The target is Metal-sulfur cluster assembly factor.

Target sequence: MSPSALTKENVEDALTLVFDPEIHVDIVTMGLIYGVEILENKNVKVTMTMTTVACPYAPQLLKDVEEAVKEAGAHEVEIDVVFDPPWKPTPELRAMLGV

Starting nanobody, numbered sequentially along the chain: QVQLQESGGGLVQAGGSLRLSCAASERLSRFLLMGWFRQGPGKEREFAAAINLRNGGIYYADSVKGRFTISRDNDKNTVYLQMNSLKPDDTAVYYCAAYRVLFRLDTDENEELEYWGQGTQVTVSS

Predicted structure:
Amino acid sequence: MSPSALTKENVEDALTLVFDPEIHVDIVTMGLIYGVEILENKNVKVTMTMTTVACPYAPQLLKDVEEAVKEAGAHEVEIDVVFDPPWKPTPELRAMLGV
Amino acid sequence: QVQLQESGGGLVQAGGSLRLSCAASERLSRFLLMGWFRQGPGKEREFAAAINLRNGGIYYADSVKGRFTISRDNDKNTVYLQMNSLKPDDTAVYYCAAYRVLFRLDTDENEELEYWGQGTQVTVSS
């Protein structure tokens, strides 16, 4: 299925199909995505974090993010992994996730 | 101004069923998650059930798994909680909650992330 347009909303939807390999919840629900920017020439920048600095699944997760954003219509995807501010789920999200 | 209106609470005998409804004042596609929390007498508010409105993922607390079913009707902007095999311990005020996608670095200081209904009482008699 071809993407109809590259929009922030379509990138968000694509990212909801990327799941954290340890918790098995999509990374948007987990609050791991800090920002999405649509750039020139259909390039996209994703700013995101991890639940821990030493996540052993980081390479797989970053590959899944890149692939999902390209499926949404991006040409090139820049992923900026940050740990400031640190990941801080709301009390309600913590209850839902069991963390 | 997003508003969430719960309905369907009431008094029911143990073993009975109720269906809660939460009607949103805008389309469900405007939210990431909607779901239900509950607060029993003298207890802290606890998670019951949620649905991801973008990918369809469904989540239940262990205490309700197998007895409660969350569902949605996009045309009515409504999320439902079907509660079967009710127990006295299910007695609580049930709150509907909804969450938008709001990325942390995109925060507008005036933009709300989460919305809550006023709650509906469910009382399960033994």

All structures and binding outcomes described here were computed rather than measured.

## Variant 1: A50I + N52F

A50I + N52F, in the binder's CDR2, was predicted to diminish binding sharply. Asn52 had hydrogen-bonded to the target's Asp26 and Thr29, while Ala50 only grazed its Met96. The variant could not be placed reliably on the target. Phenylalanine cannot supply those hydrogen bonds, a plausible cause, though the added bulk at position 50 may also have mattered.

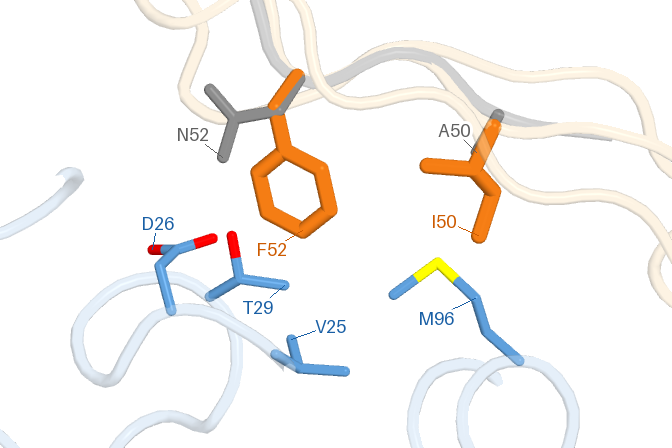
A50I + N52F overlaid on the earlier pose, with old side chains gray, new ones orange and target residues Val25, Asp26, Thr29 and Met96 blue. These views use one predicted model apiece and draw its polar contacts as dashes; the description keeps to bonds found in a majority of the models.

## Variant 2: L33D

The CDR1 substitution L33D greatly diminished predicted binding. Leu33 had rested against the target's Thr29 and Met96, and with aspartate no dependable complex emerged. Burying a carboxylate without a positive partner is costly, which probably made it a poor match for this uncharged patch.

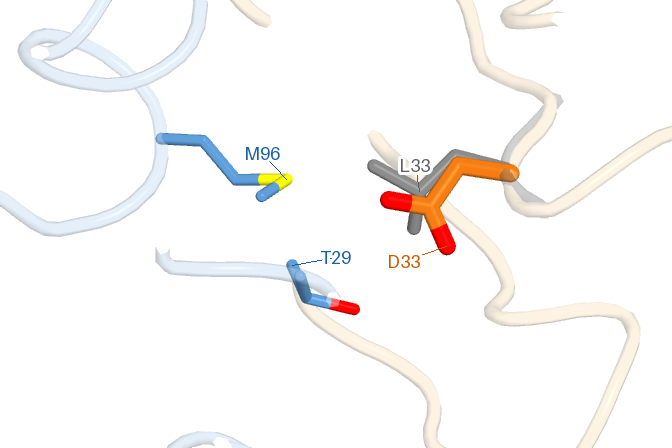
L33D overlaid on the earlier pose, beside target residues Thr29 and Met96.

## Variant 3: V101T

In CDR3, V101T was predicted to diminish binding. Valine had lain against the target's Glu12 and Val28. Threonine, similar in shape but polar, hydrogen-bonded to Glu12 and gave up Val28, while the binder's Phe103 lost touch with target Lys8 and Tyr34. Nonpolar contact here seemed to be worth more than the new hydrogen bond.

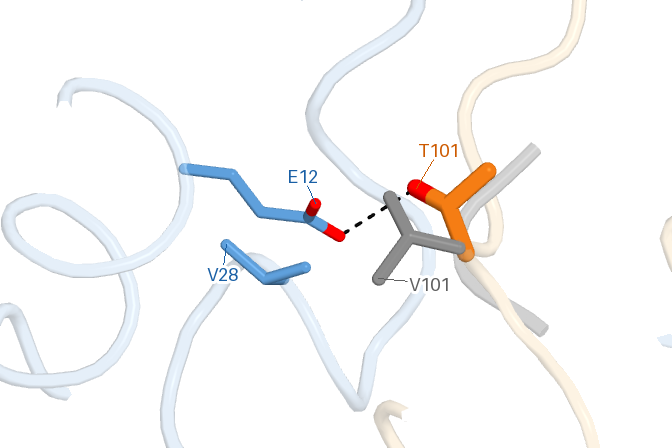
V101T with target residues Glu12 and Val28.

## Variant 4: L33F + F103Y + R104N

Combining L33F + F103Y + R104N across CDR1 and CDR3 was predicted to diminish binding severely. Phe103 had nestled among the target's Lys8, Glu12 and Ile33 through Val36, and Arg104 had hydrogen-bonded to its Tyr34 and the backbone of Pro86. No trustworthy binding geometry remained. Crowding at position 33, a buried hydroxyl at 103 or shorter reach at 104 could each have contributed.

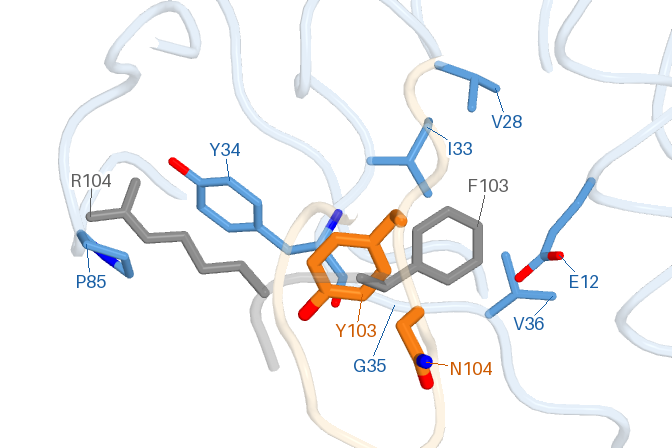
F103Y + R104N with target residues including Glu12, Ile33, Tyr34 and Pro85.

## Variant 5: L32D + R104Y

Predicted binding was also much diminished by L32D + R104Y. Leu32 in CDR1 had covered the target's Val28 and Thr29, and the variant's position on the target was uncertain. A charge beside valine was probably unfavorable, but its effect could not be separated from the loss of the binder's arginine near target Tyr34 and Pro86.

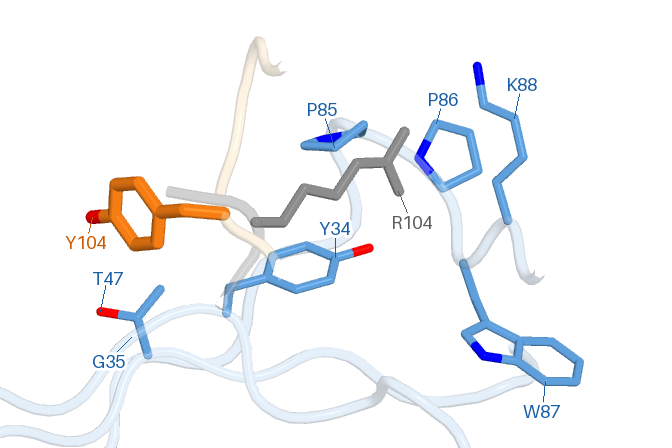
R104Y with target residues including Tyr34, Pro85, Pro86 and Trp87.

## Variant 6: L113H

L113H, late in CDR3, was predicted to boost binding, and this variant replaced the starting nanobody as the working design. Neither leucine nor histidine touched the target consistently, so the contacts did not explain the gain. An effect on the loop's shape was one possibility.

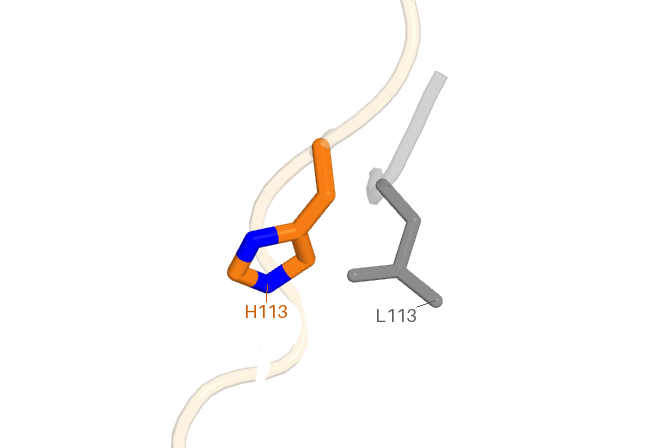
L113H, with no target residue near enough to be drawn.

## Variant 7: L32E

On the new working design, L32E was predicted to diminish binding drastically. The binder's Leu32 had leaned on target Val28, and glutamate left no convincing bound arrangement. This time an acid at position 32 was tested alone, strengthening the inference that the site prefers a hydrophobic side chain.

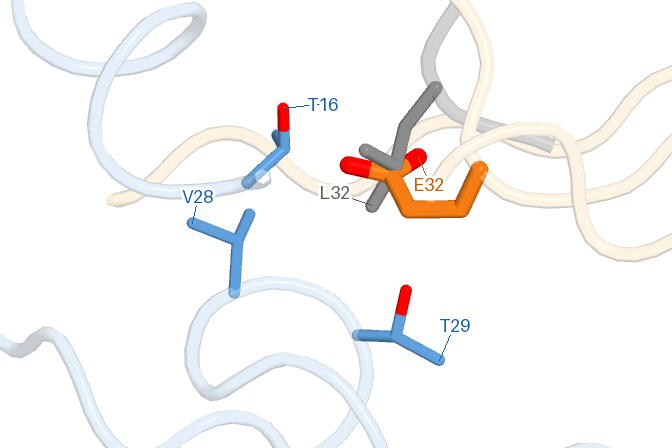
L32E with target residues Thr16, Val28 and Thr29.

## Variant 8: V101N + R104F

The CDR3 pair V101N + R104F diminished predicted binding. Like threonine before it, Asn101 hydrogen-bonded to the target's Glu12 but lost Val28. Phe104 preserved the backbone pairing with target Tyr34 and still lay against Tyr34 and Pro85, but lacked arginine's side-chain hydrogen bonds to Tyr34 and Pro86. Either loss could have accounted for the result.

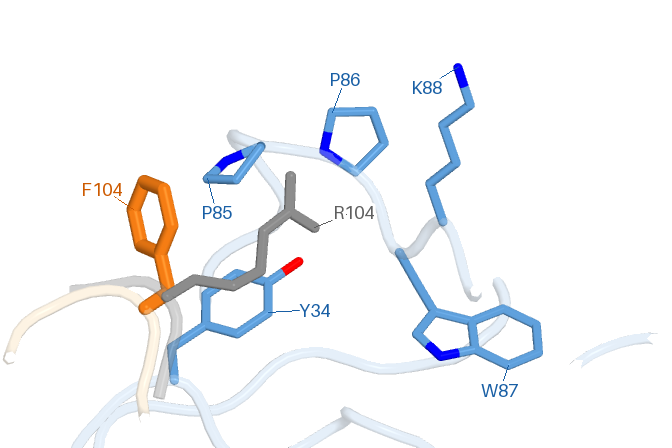
R104F with target residues Tyr34 and Pro85 through Lys88.

## Variant 9: F103L + D106E

Together, F103L + D106E in CDR3 were predicted to boost binding, and both entered the working design. Leu103 retained the target's Ile33, Gly35 and Val36, though in this model it lacked phenylalanine's contacts with Lys8, Glu12 and Tyr34. Glu106 kept the salt bridge to target Lys8, and also reached Gly35 and hydrogen-bonded to the Val36 backbone. Glutamate's extra methylene may have supplied that reach, perhaps helped by its smaller neighbor, but neither substitution was tested alone.

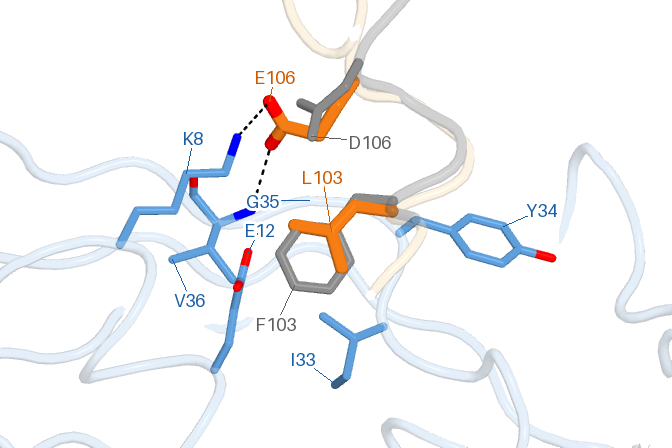
F103L + D106E with target residues Lys8, Glu12 and Ile33 through Val36.

## Variant 10: R54K + Y99F + V101I

A boost in binding was predicted for R54K + Y99F + V101I, and all three were carried forward. In CDR2, Lys54 kept the salt bridge to the target's Asp13 and the contact with Thr16, while fitting more closely against Asp13. In CDR3, Phe99 still met target Glu92, and Ile101 still met Glu12 and Val28. These conservative substitutions may have refined an existing fit, although their individual shares were unknown.

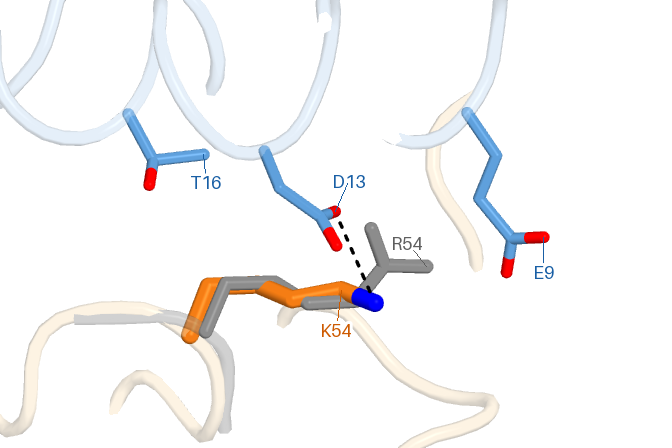
R54K with target residues Glu9, Asp13 and Thr16.

## Variant 11: R30S + R104E + L105G

R30S + R104E + L105G was predicted to diminish binding heavily. Position 30 in CDR1 made no lasting contact before or after. The binder's Arg104 and Leu105, however, had both paired their backbones with target Tyr34. Glu104 merely touched that residue, Gly105 disengaged, and the binder's Glu106 lost its hold on target Gly35 and Val36. Charge reversal and glycine's flexibility may have loosened CDR3 from the target strand.

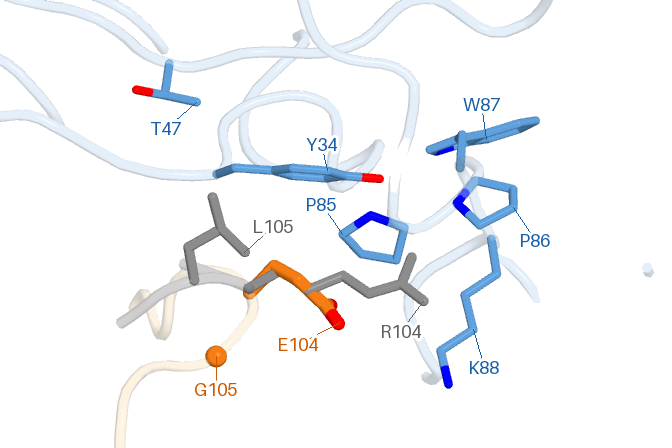
R104E + L105G with target residues including Tyr34, Thr47, Pro85 and Pro86.

## Variant 12: K54S + I101A

Shortening two side chains with K54S + I101A greatly diminished predicted binding. Ser54 replaced the salt bridge to target Asp13 with a hydrogen bond. Ala101 lost target Glu12 and only brushed Val28, while the binder's Leu103 withdrew from target Gly35 and Val36. Both the charge at 54 and the bulk at 101 may have been important.

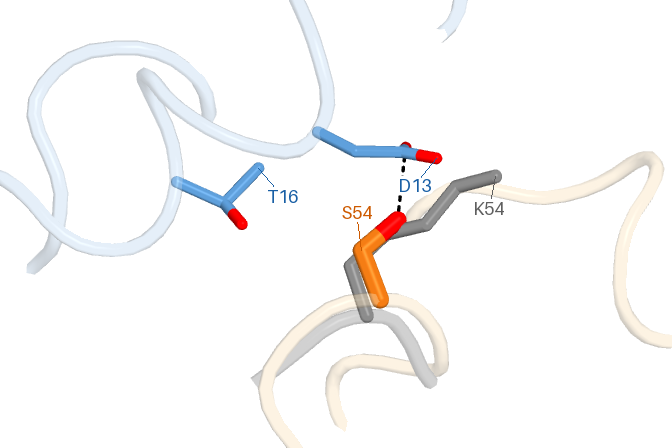
K54S with target residues Asp13 and Thr16.

## Variant 13: N55Y + H113K

With N55Y + H113K, binding was predicted to diminish steeply. Asn55 in CDR2 had hydrogen-bonded to the target's Asp26 and Thr16 backbone. Tyrosine kept only the Asp26 bond but spread over Thr16, Leu17 and Phe19. The binder's Lys113 gained a salt bridge to target Glu92, while its Arg104 came close to the similarly charged target Lys88. That repulsion or the missing backbone bond may have outweighed the gains, but the contacts did not clearly explain so large a decline.

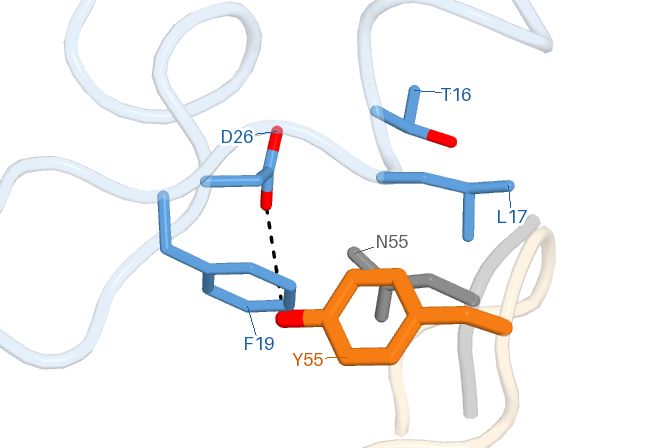
N55Y with target residues Thr16, Leu17, Phe19 and Asp26.

## Variant 14: Y59G

On its own, Y59G in CDR2 was predicted to diminish binding strongly. The tyrosine had rested on target Met96, which glycine could not reach. Over in CDR3, Arg104 also lost its backbone hydrogen bond with target Tyr34. Aromatic rings sit well against methionine, and this one may have helped orient the whole nanobody.

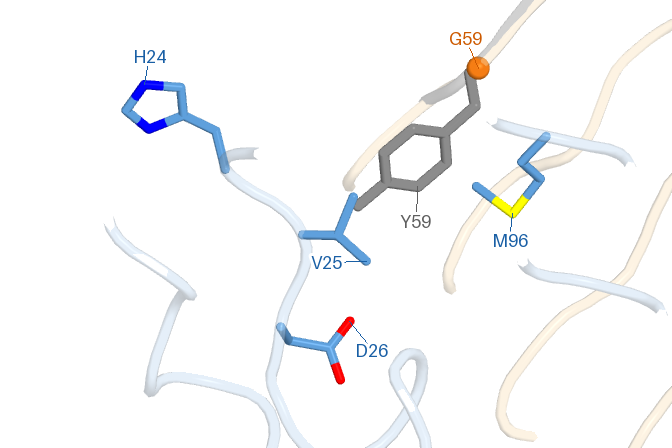
Y59G with target residues His24, Val25, Asp26 and Met96.

## Variant 15: F99W + E106Q

F99W + E106Q left predicted binding essentially unchanged and was not adopted. Trp99 added a hydrogen bond to target Glu92. Gln106 exchanged the salt bridge with target Lys8 for a hydrogen bond, removed the like-charge pairing with Glu12, and still engaged Gly35 and the Val36 backbone. Gains and losses may have canceled, and a negative charge at 106 appeared dispensable in this combination.

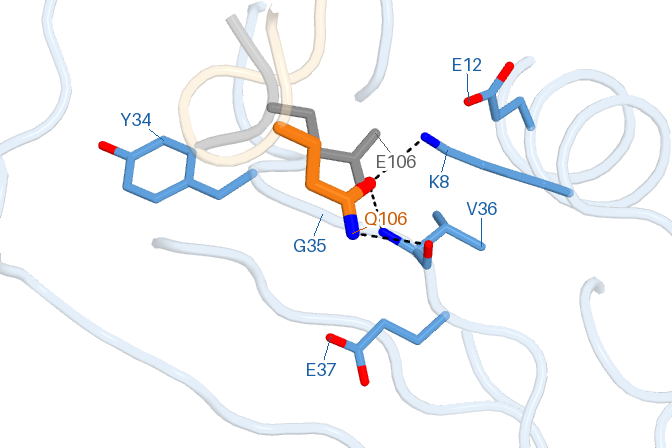
E106Q with target residues including Lys8, Glu12, Gly35 and Val36.

## Variant 16: E106Y + H113W

The aromatic pair E106Y + H113W was predicted to diminish binding substantially. Tyr106 lay against the target's Gly35 and Val36 but made neither the Lys8 salt bridge nor the Val36 backbone hydrogen bond. The binder's Trp113, like histidine, had no persistent partner. The lost polar bonds offered one explanation, although position 113 had already mattered without touching the target.

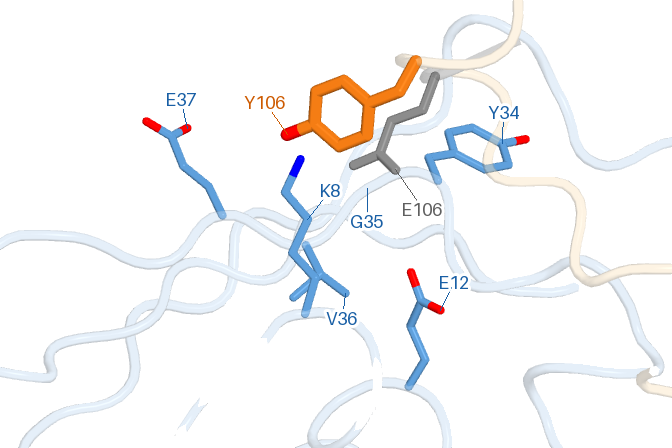
E106Y with target residues including Lys8, Glu12, Gly35 and Val36.

## Variant 17: N55L + E106Y

N55L + E106Y severely diminished predicted binding. No reliable complex was obtained, so any explanation rested on the earlier contacts. Leucine could not reproduce Asn55's hydrogen bonds to the target's Thr16 and Asp26, and Tyr106 may again have forfeited the bonds to target Lys8 and Val36.

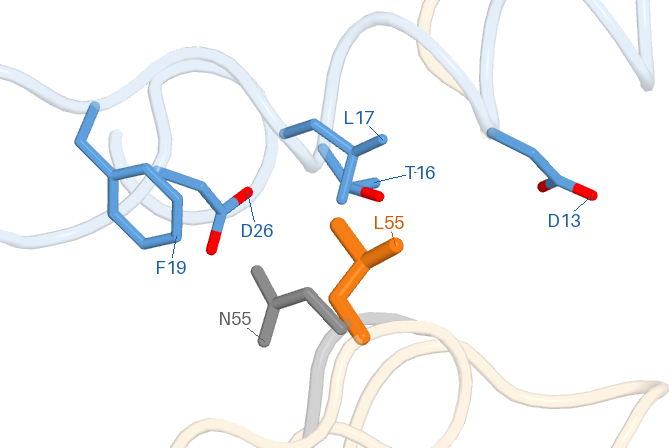
N55L overlaid on the earlier pose, with target residues including Thr16, Leu17, Phe19 and Asp26.

## Variant 18: L32N + I101L + L103E

For L32N + I101L + L103E, the prediction was greatly diminished binding. Asn32 scarcely reached target Val28, and Leu101 kept Val28 but shifted from Glu12 to Thr29. Glu103 left the site that leucine occupied in the working design, formed by target Glu12 and Ile33 through Val36. The binder's Leu102 moved partly into that space, and its Arg104 lost its hydrogen bonds to target Tyr34. An acid facing a largely nonpolar site beside Glu12 may have helped displace the loop.

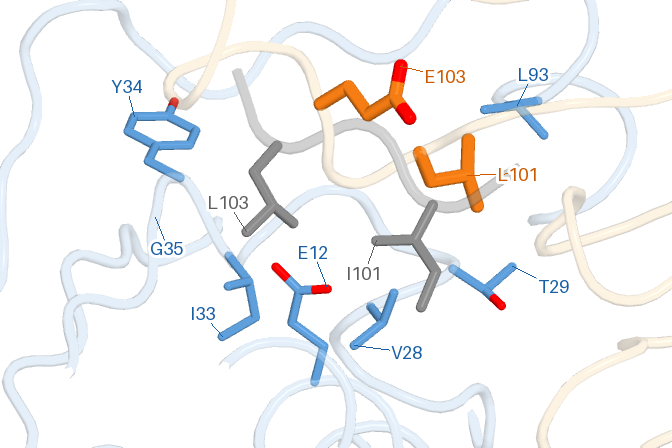
I101L + L103E with target residues including Glu12, Val28, Thr29, Ile33 and Tyr34.

## Variant 19: L103R + L105N + E106R

In CDR3, L103R + L105N + E106R was predicted to diminish binding sharply. Arg103 formed a salt bridge with target Glu12 and a hydrogen bond to the Tyr34 backbone, but gave up leucine's snug fit. Asn105 hardly met target Tyr34, Arg106 had no stable partner, and the binder's Arg104 lost its side-chain bonds to target Tyr34 and Pro86. The new polar bonds apparently could not offset these losses, and target Lys8 may have repelled Arg106.

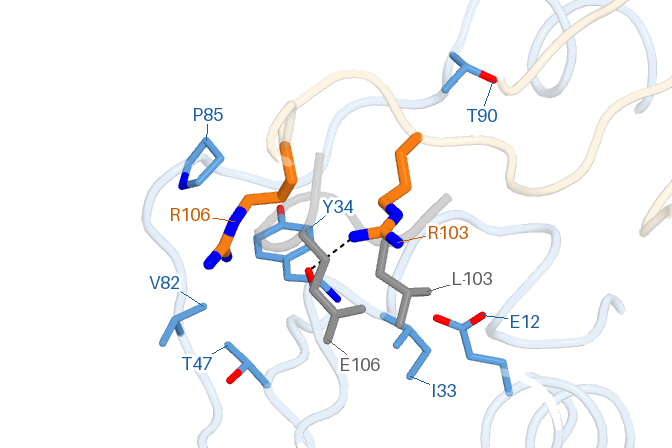
L103R + E106R with the old binder overlaid on the new pose, beside target residues including Glu12, Ile33, Tyr34 and Pro85.

## The resulting design

The best design overall was variant 10, which carried R54K + Y99F + V101I + F103L + D106E + L113H. Together, these were predicted to boost binding greatly over the starting nanobody, and the interface was modelled with confidence.

Final sequence: QVQLQESGGGLVQAGGSLRLSCAASERLSRFLLMGWFRQGPGKEREFAAAINLKNGGIYYADSVKGRFTISRDNDKNTVYLQMNSLKPDDTAVYYCAAFRILLRLETDENEEHEYWGQGTQVTVSS

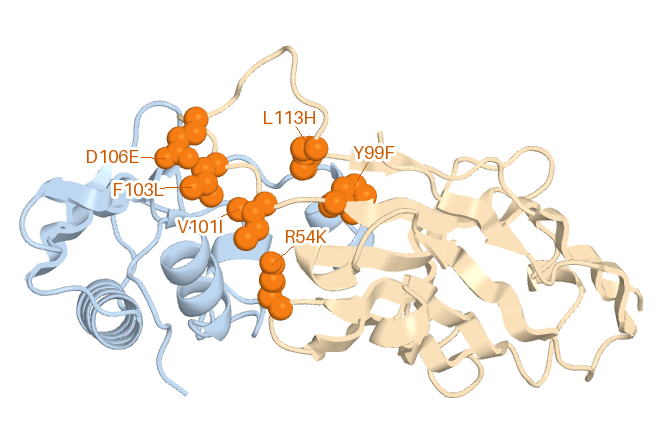
The whole final complex, with the target pale blue, the binder pale orange and side chains that differ from the start as orange spheres.

The predictions favored a CDR3 held along the target's Tyr34 to Val36 strand. The binder's Arg104 and Leu105 paired their backbones with that strand, and arginine added side-chain hydrogen bonds. Beside them, position 103 suited a hydrophobic residue such as leucine. Position 106 suited a polar side chain able to reach both target Lys8 and the Val36 backbone, either glutamate or, alongside Trp99, glutamine.

Around the target's Val28, Thr29 and Met96, the predictions favored nonpolar or aromatic cover from the binder's Leu32, Leu33, Tyr59 and Ile101, with the untested framework residue Phe47 also in contact. On the polar side of CDR2, they favored asparagines at 52 and 55 for hydrogen bonding to target Asp26, and a positive residue at 54 facing target Asp13.

The clearest things to avoid, each tested alone, were acids at binder positions 32 and 33, polar threonine at 101 and glycine at 59. Combined substitutions also argued against hydrophobic or aromatic replacements at 52 and 55, charges at 103, replacing Arg104 or Leu105, and tyrosine or arginine at 106. A new hydrogen bond or salt bridge seldom improved predicted binding when it came at the expense of an established fit.